Designing a nanobody against SecB

One phenylalanine stood out at this site. It sat on a helix of the target, SecB, a preprotein translocase subunit from Bacillaceae, and the starting nanobody gathered several hydrophobic side chains around its ring.

Target sequence: MSDIKSVLKFNDFLVEETIFKRNYVEAGDFDLEFDFNASAMLSETEDKAKLELTCILFDEDFNDGKAPFYMKTTIVGHFECENVSIQEFEFNAMAILLPYIRAFITSFTSQSGIPPVILPPINVFNYFKRENNNQN

Starting nanobody: QVQLQESGGGLVEAGGSLRLSCLGSGLISDFVIVGWFRQAPGKEREFVASISWDGKSTNYADSVKGRFTISRDNAKNTVYLQMSSLKPEDTAVYYCAGIYLDGDIVWGQGTQVTVSS

Modelled complex:
Amino acid sequence: MSDIKSVLKFNDFLVEETIFKRNYVEAGDFDLEFDFNASAMLSETEDKAKLELTCILFDEDFNDGKAPFYMKTTIVGHFECENVSIQEFEFNAMAILLPYIRAFITSFTSQSGIPPVILPPINVFNYFKRENNNQN
Amino acid sequence: QVQLQESGGGLVEAGGSLRLSCLGSGLISDFVIVGWFRQAPGKEREFVASISWDGKSTNYADSVKGRFTISRDNAKNTVYLQMSSLKPEDTAVYYCAGIYLDGDIVWGQGTQVTVSS
């Protein structure tokens, strides 16, 4: 007889911040650089929690002029939980929030005049400018 | 569907060292985070360590900080847990787990670590 003890209830999330900057670089292939960072907090009674999840695209390469754009997005998820450590909460909450931040990034980039970013990418991001196709 | 397989467990004396390996049947680089958990008899499973996509961000349970090191080698499809200064309290079944960007979690079958006093 097996019991399921842990309960983690996802309530909602919001987009806390998004920063997007463009470079003017030639069309080509770029190795997509991305990082995730998470910060977890439990309430004093440890029955409520939040996770701040940040994704950064091209953090290093943008400043070197080697990337077509920079993007940093932070979302915050709100949860109810029972009998979890903060580290275990962070791991499981990240699994819940990842599809949401992934979908937000794809939607935002698709509307921003660059090819949409779909994480995880094939290792290479193909950047091209959206221009009139007069000669191709 | 990546499957995870742990290895490297065994019996070791207190103060000793072991290195656990977590080998993926597919591209382990598809995981955003890979972590190690452990479960001692009669206790709840607990977090041990985790490592990010690029290997630069790590997280450790307080009970293992300074003694355990997590690393990943995407070319070998493997995540490692280097365990040193082992204590009897570290005795447990150790599981690796990976999180895909779609939120799916894949668990290994576990490997036994026993630390004798």

The phenylalanine was F91. The same helical face of the target offered M94, A95 and L98, and a nearby strand offered F34, D35 and F36. Positions are numbered sequentially along each chain, without an antibody numbering scheme. All structures and binding effects here were computed, and none was measured. A script chose the mutations, applying each set to the best design so far, called the reference.

Design 1. The first mutation was L to M at position 101, in the nanobody's CDR3, where leucine rested against the target's F36, R102 and L119. At first pass, the prediction was that it helped binding, and this design became the reference. Methionine kept those neighbors and added L98 and P120. Its longer, flexible chain probably fitted this largely hydrophobic patch more fully.

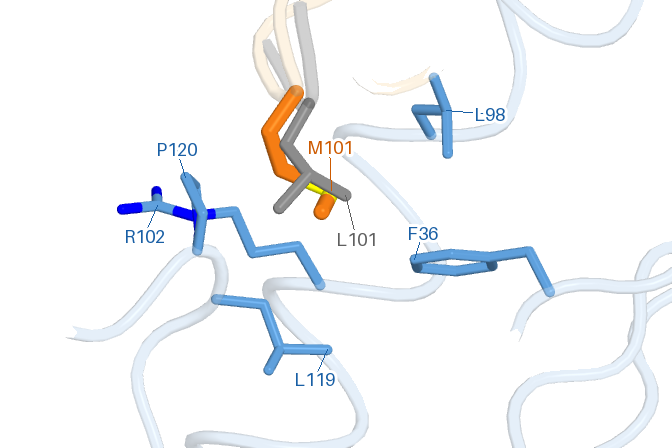
L to M at position 101 beside target F36, L98, R102, L119 and P120, with the old side chain in gray, the new one in orange and target residues in blue. Dashes in these pictures mark polar contacts in a single prediction; only those that persist from model to model count as bonds in the text.

Design 2. This design combined K to N at position 56, in CDR2, with I to F at position 99, in CDR3. The lysine only grazed the target's E60, while the isoleucine lay against F91 and A95. Predicted binding was severely compromised, and both mutations were dropped. The model could not place the nanobody reliably. A phenyl ring may have been too bulky against the helix, but the two changes could not be separated.

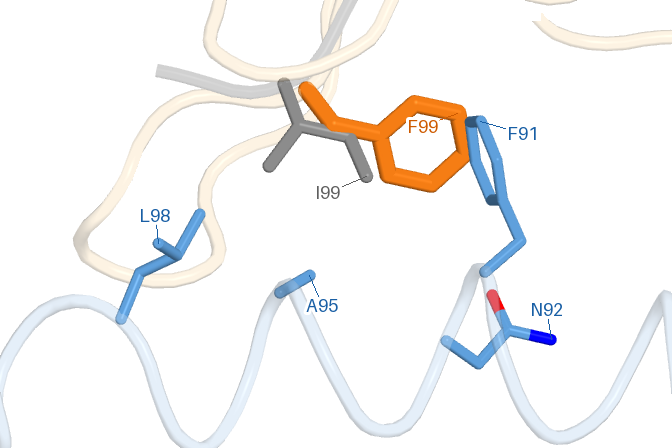
I to F at position 99, overlaid on the reference pose, with target F91, N92, A95 and L98.

Design 3. Next came V to T at position 32, in CDR1, and G to A at position 103, in CDR3. The valine touched the target's F36 and L98, and the glycine just brushed A95 and P99. The model estimated that the pair greatly diminished binding, so the reference stood. No dependable pose emerged. Either a hydroxyl in a greasy patch or an extra methyl near the helix could have been responsible.

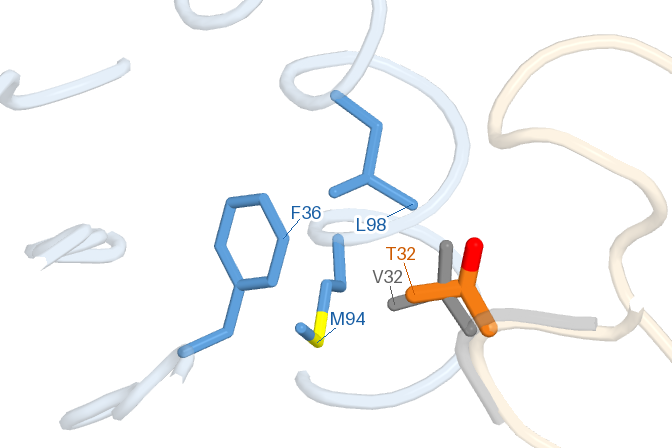
V to T at position 32, overlaid on the reference pose, with target F36, M94 and L98.

Design 4. The mutation was I to A at position 33, a CDR1 residue nestled against the target's F91 and M94. As far as predicted binding went, it was highly detrimental and was discarded. The model no longer settled on a binding arrangement. Alanine removed most of the side chain, probably leaving a gap in the hydrophobic center of the interface.

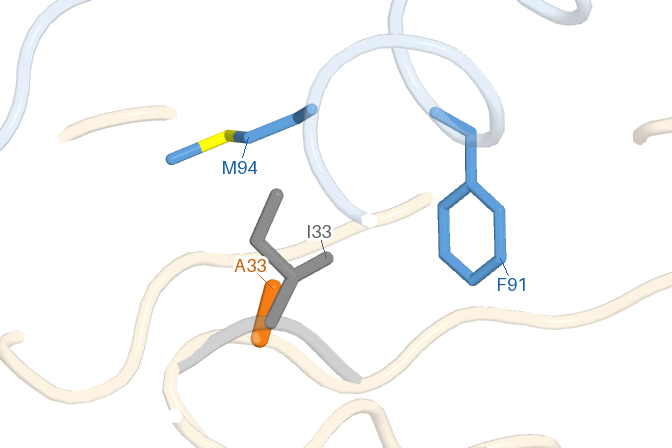
I to A at position 33, overlaid on the reference pose, with target F91 and M94.

Design 5. The script tried G to P at position 35, in CDR1, where glycine made only glancing contact with the target's F91. Binding held about steady, per the model, and the reference was unchanged. Proline pressed against F91, and the nanobody's R45 and Y95 picked up contacts at the target's N terminus. The contacts did not explain why these additions brought no gain.

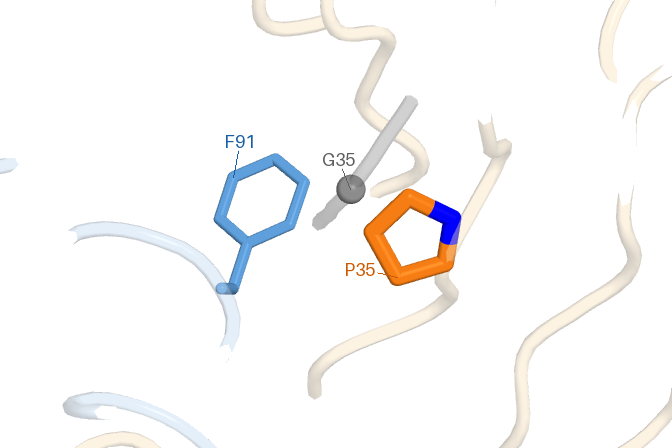
G to P at position 35, with target F91.

Design 6. Here the mutation was I to Y at position 99, replacing the CDR3 side chain that lay on the target's F91 and A95. The variant was predicted to associate far less readily than the reference and was set aside. It had no trustworthy pose. With this position changed alone, the result supported the idea that an aromatic ring was too large for the space beside the helix.

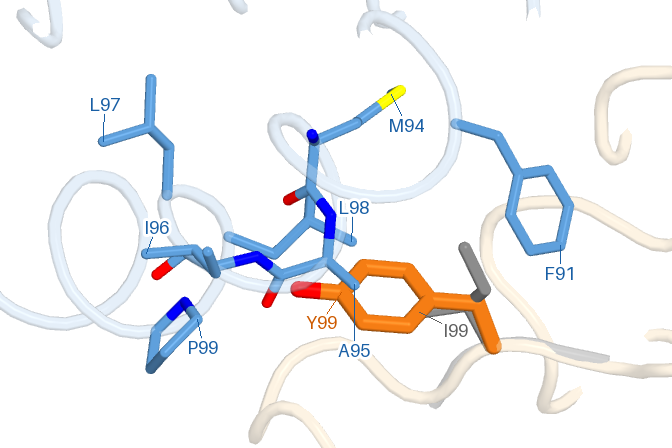
I to Y at position 99, overlaid on the reference pose, with target F91 and M94 through P99.

Design 7. The mutation was N to R at position 59, in CDR2, where asparagine hydrogen-bonded to the target's E90. The modelled change seemed to help binding, and it was carried forward. Arginine formed a salt bridge with E90 and a hydrogen bond to the backbone of A38, so its charge and reach were the likely advantages. Elsewhere, the nanobody's F37 and W107 met the target's I4, and the backbone of its G103 hydrogen-bonded to K5.

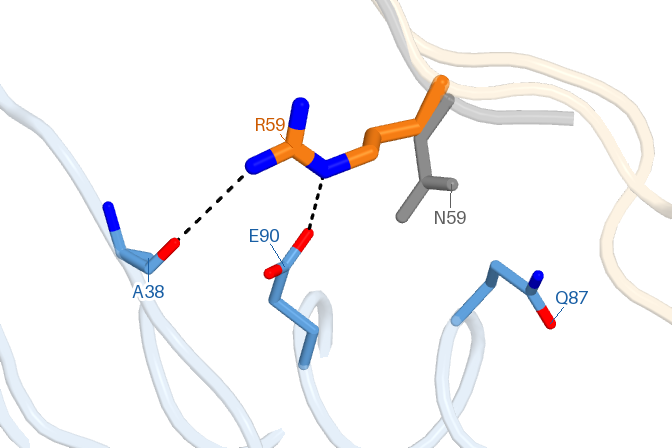
N to R at position 59, with target A38, Q87 and E90.

Design 8. This design made R to K at position 59, replacing the arginine that linked the target's E90 and A38. In the computation it appeared neutral, and arginine stayed. Lysine preserved both interactions, suggesting that either long, positive side chain would serve. Nanobody framework contacts with the target's I4 and E88 disappeared and others formed at F91 and M94, with little net effect.

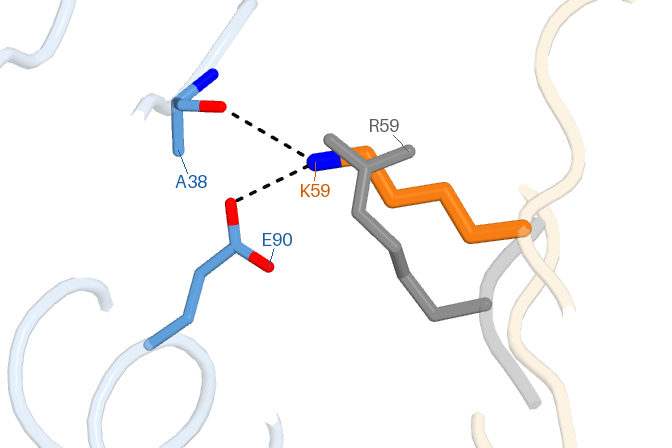
R to K at position 59, with target A38 and E90.

Design 9. The mutation was G to A at position 103, this time alone. The glycine's backbone was hydrogen-bonded to the target's K5. The model estimated that binding was greatly diminished, and glycine was retained. The pose became uncertain. There may have been no room for a methyl, or the loop may have needed a backbone shape that glycine adopts most easily. This mutation could account for design 3, leaving the effect of threonine at position 32 unknown.

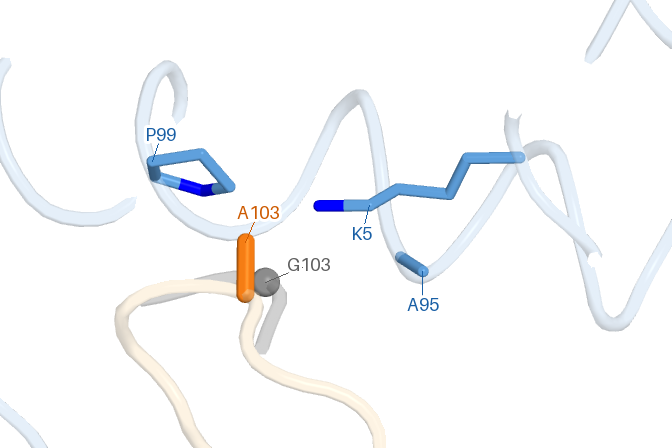
G to A at position 103, overlaid on the reference pose, with target K5, A95 and P99.

Design 10. This design paired D to E at position 54, in CDR2, with Y to F at position 100, in CDR3. The aspartate sat near the like-charged D35 of the target, and the tyrosine scarcely reached L98. For predicted binding the pair was neutral, and neither was kept. Glutamate hydrogen-bonded to the backbone of F34 and, through its own backbone, to D35, while phenylalanine remained peripheral. The persisting negative charge may have offset the new bonds.

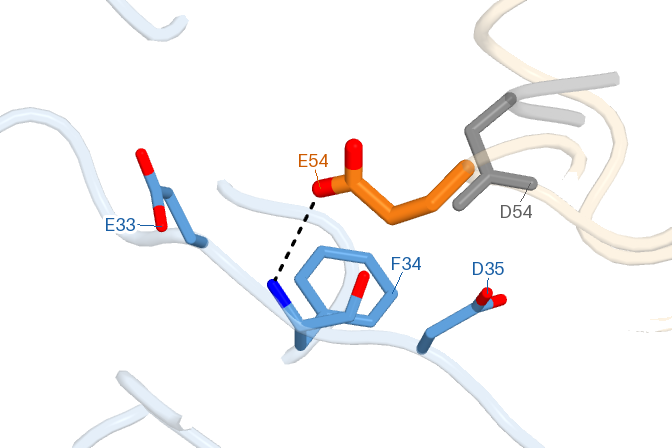
D to E at position 54, with target E33, F34 and D35.

Design 11. The mutations were R to Q at position 59 and I to T at position 99. The arginine engaged the target's E90 and A38, and the isoleucine covered F91 and A95. Binding dropped steeply, per the model, so the reference stood. No convincing complex was found. Losing the salt bridge and putting a smaller, polar residue on a hydrophobic surface were both plausible causes.

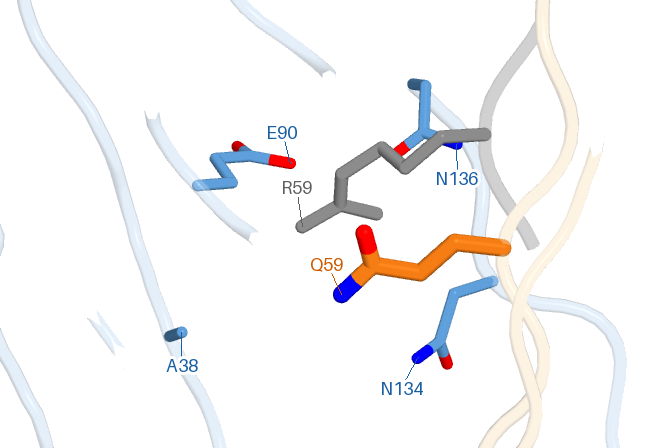
R to Q at position 59, with target A38, E90, N134 and N136.

Design 12. The mutation was W to R at position 53, a CDR2 residue leaning on the target's F34. This variant was expected to associate more readily and became the reference. Arginine also lay against F34, and the nanobody's I33 regained contact with M94. The contacts offered no clear explanation, though a positive charge may have suited the neighborhood of the target's acidic D35.

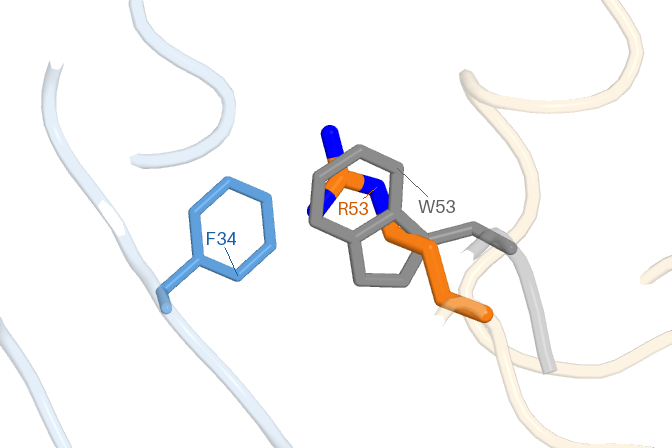
W to R at position 53, with target F34.

Design 13. This design combined I to L at position 33 with D to N at position 54. The isoleucine touched the target's F91 and M94, and the aspartate was still against D35. Together they seemed to help predicted binding, and both were carried forward. Leucine kept the same partners, while asparagine hydrogen-bonded to D35. Relief of charge repulsion was a reasonable explanation, but neither mutation was tested alone.

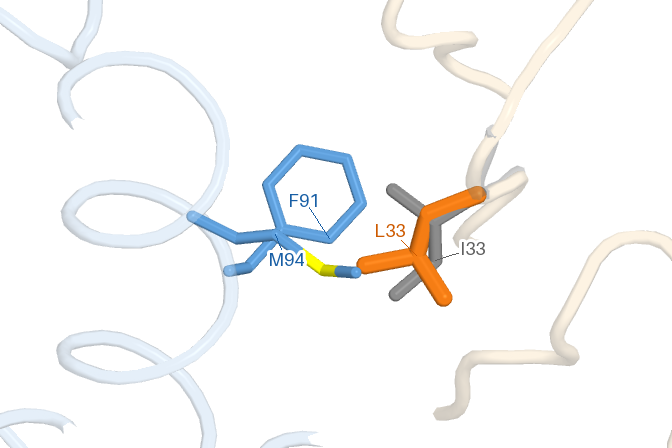
I to L at position 33, with target F91 and M94.

Design 14. The mutation was I to A at position 99, shortening the side chain on the target's F91 and A95. It appeared to compromise binding in the model and was not kept. Alanine only skimmed A95 and L98, and new CDR2 hydrogen bonds to D35 evidently did not compensate. Taken with the earlier designs, this suggested that the space called for a medium-sized aliphatic residue.

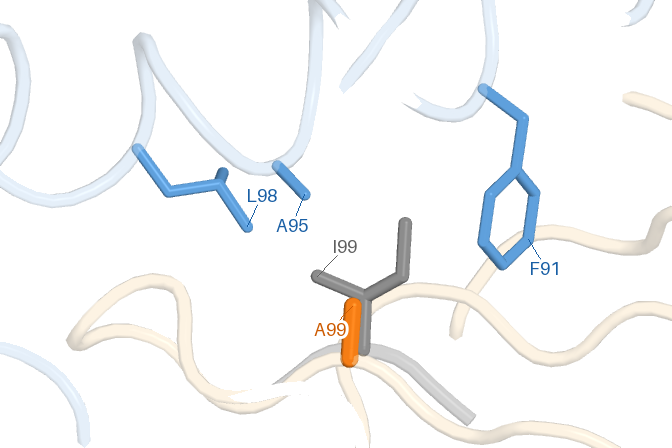
I to A at position 99, with target F91, A95 and L98.

Design 15. The script made G to L at position 103, whose backbone bonded to the target's K5. The model estimated a large loss of binding, and the reference remained. Leucine found no lasting partner, and the K5 bond vanished. As with alanine, adding a side chain probably disturbed how the loop sat against the target.

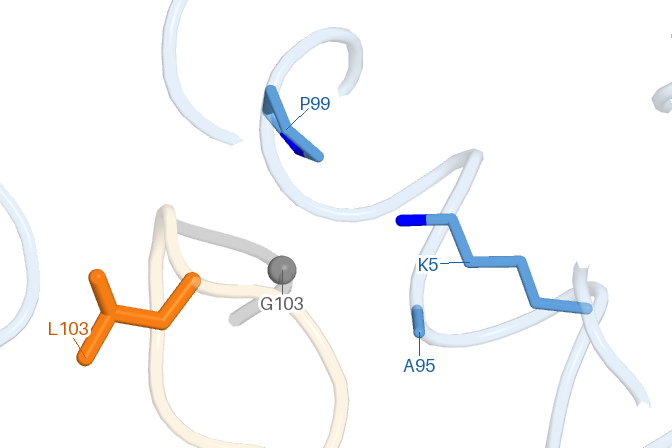
G to L at position 103, with target K5, A95 and P99.

Design 16. The mutations were L to I at position 33, which contacted the target's F91 and M94, and G to F at position 103, which bonded to K5. For predicted binding they were strongly detrimental, and both were rejected. Isoleucine kept the same neighbors. Phenylalanine reached P99, but the K5 bond and framework contacts with I4 were lost. Position 103 was the likelier cause, since earlier references had carried I33.

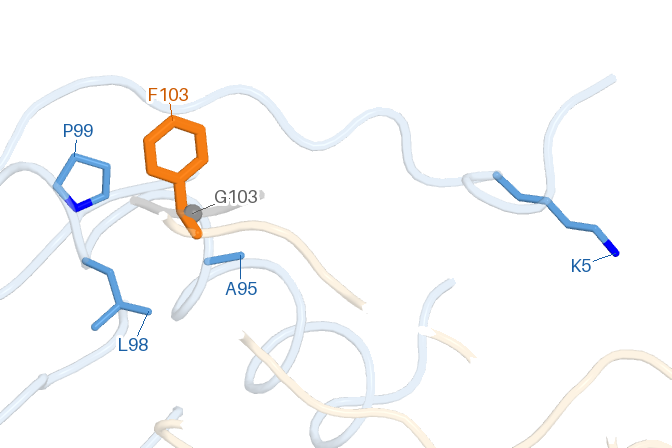
G to F at position 103, with target K5, A95, L98 and P99.

Design 17. The mutation was S to N at position 50, in CDR2, at the fringe of the target's F91. Binding dropped, per the model, and serine stayed. Asparagine made no closer contact with F91, and the nanobody's F37, F47 and Y60 lost contacts with I4, E88 and Q87, respectively. The larger side chain may have nudged the framework away.

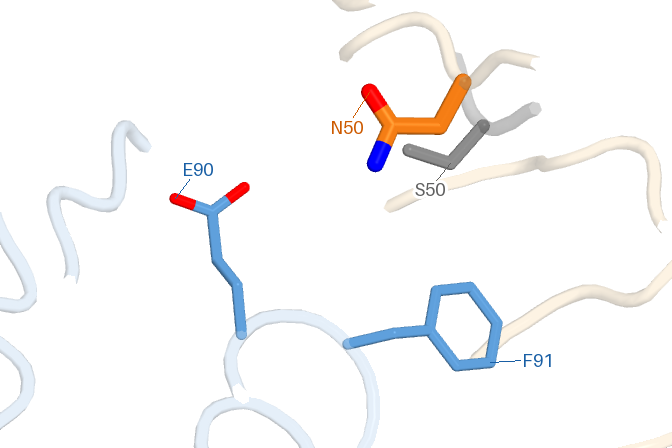
S to N at position 50, with target E90 and F91.

The best design overall was design 13, carrying L33, R53, N54, R59 and M101. It was predicted to bind far better than the starting nanobody, with a confidently modelled interface.

Final nanobody: QVQLQESGGGLVEAGGSLRLSCLGSGLISDFVLVGWFRQAPGKEREFVASISRNGKSTRYADSVKGRFTISRDNAKNTVYLQMSSLKPEDTAVYYCAGIYMDGDIVWGQGTQVTVSS

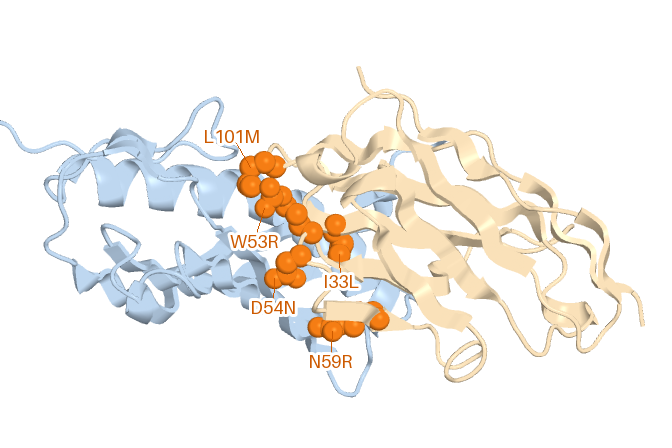
The final complex, with the target in pale blue, the nanobody in pale orange and side chains that differ from the start as orange spheres.

The predictions favored a close-fitting hydrophobic center on the target's F91, M94 and A95, supplied by leucine or isoleucine at nanobody position 33 and isoleucine at 99, with framework F37 alongside. Methionine at 101 suited the patch around the target's F36, L119 and P120. At the acidic rim, they favored arginine or lysine at 59, facing the target's E90, and arginine at 53, against F34. Neutral asparagine at 54, facing D35, also looked suitable, though it was only tested together with L33.

The changes to avoid, by these predictions, were shrinking position 33 or 99 to alanine, putting an aromatic ring at 99, and enlarging S50 to asparagine. Position 103 was best left as glycine, with its backbone bonded to the target's K5, since every design that replaced it was predicted to bind far worse.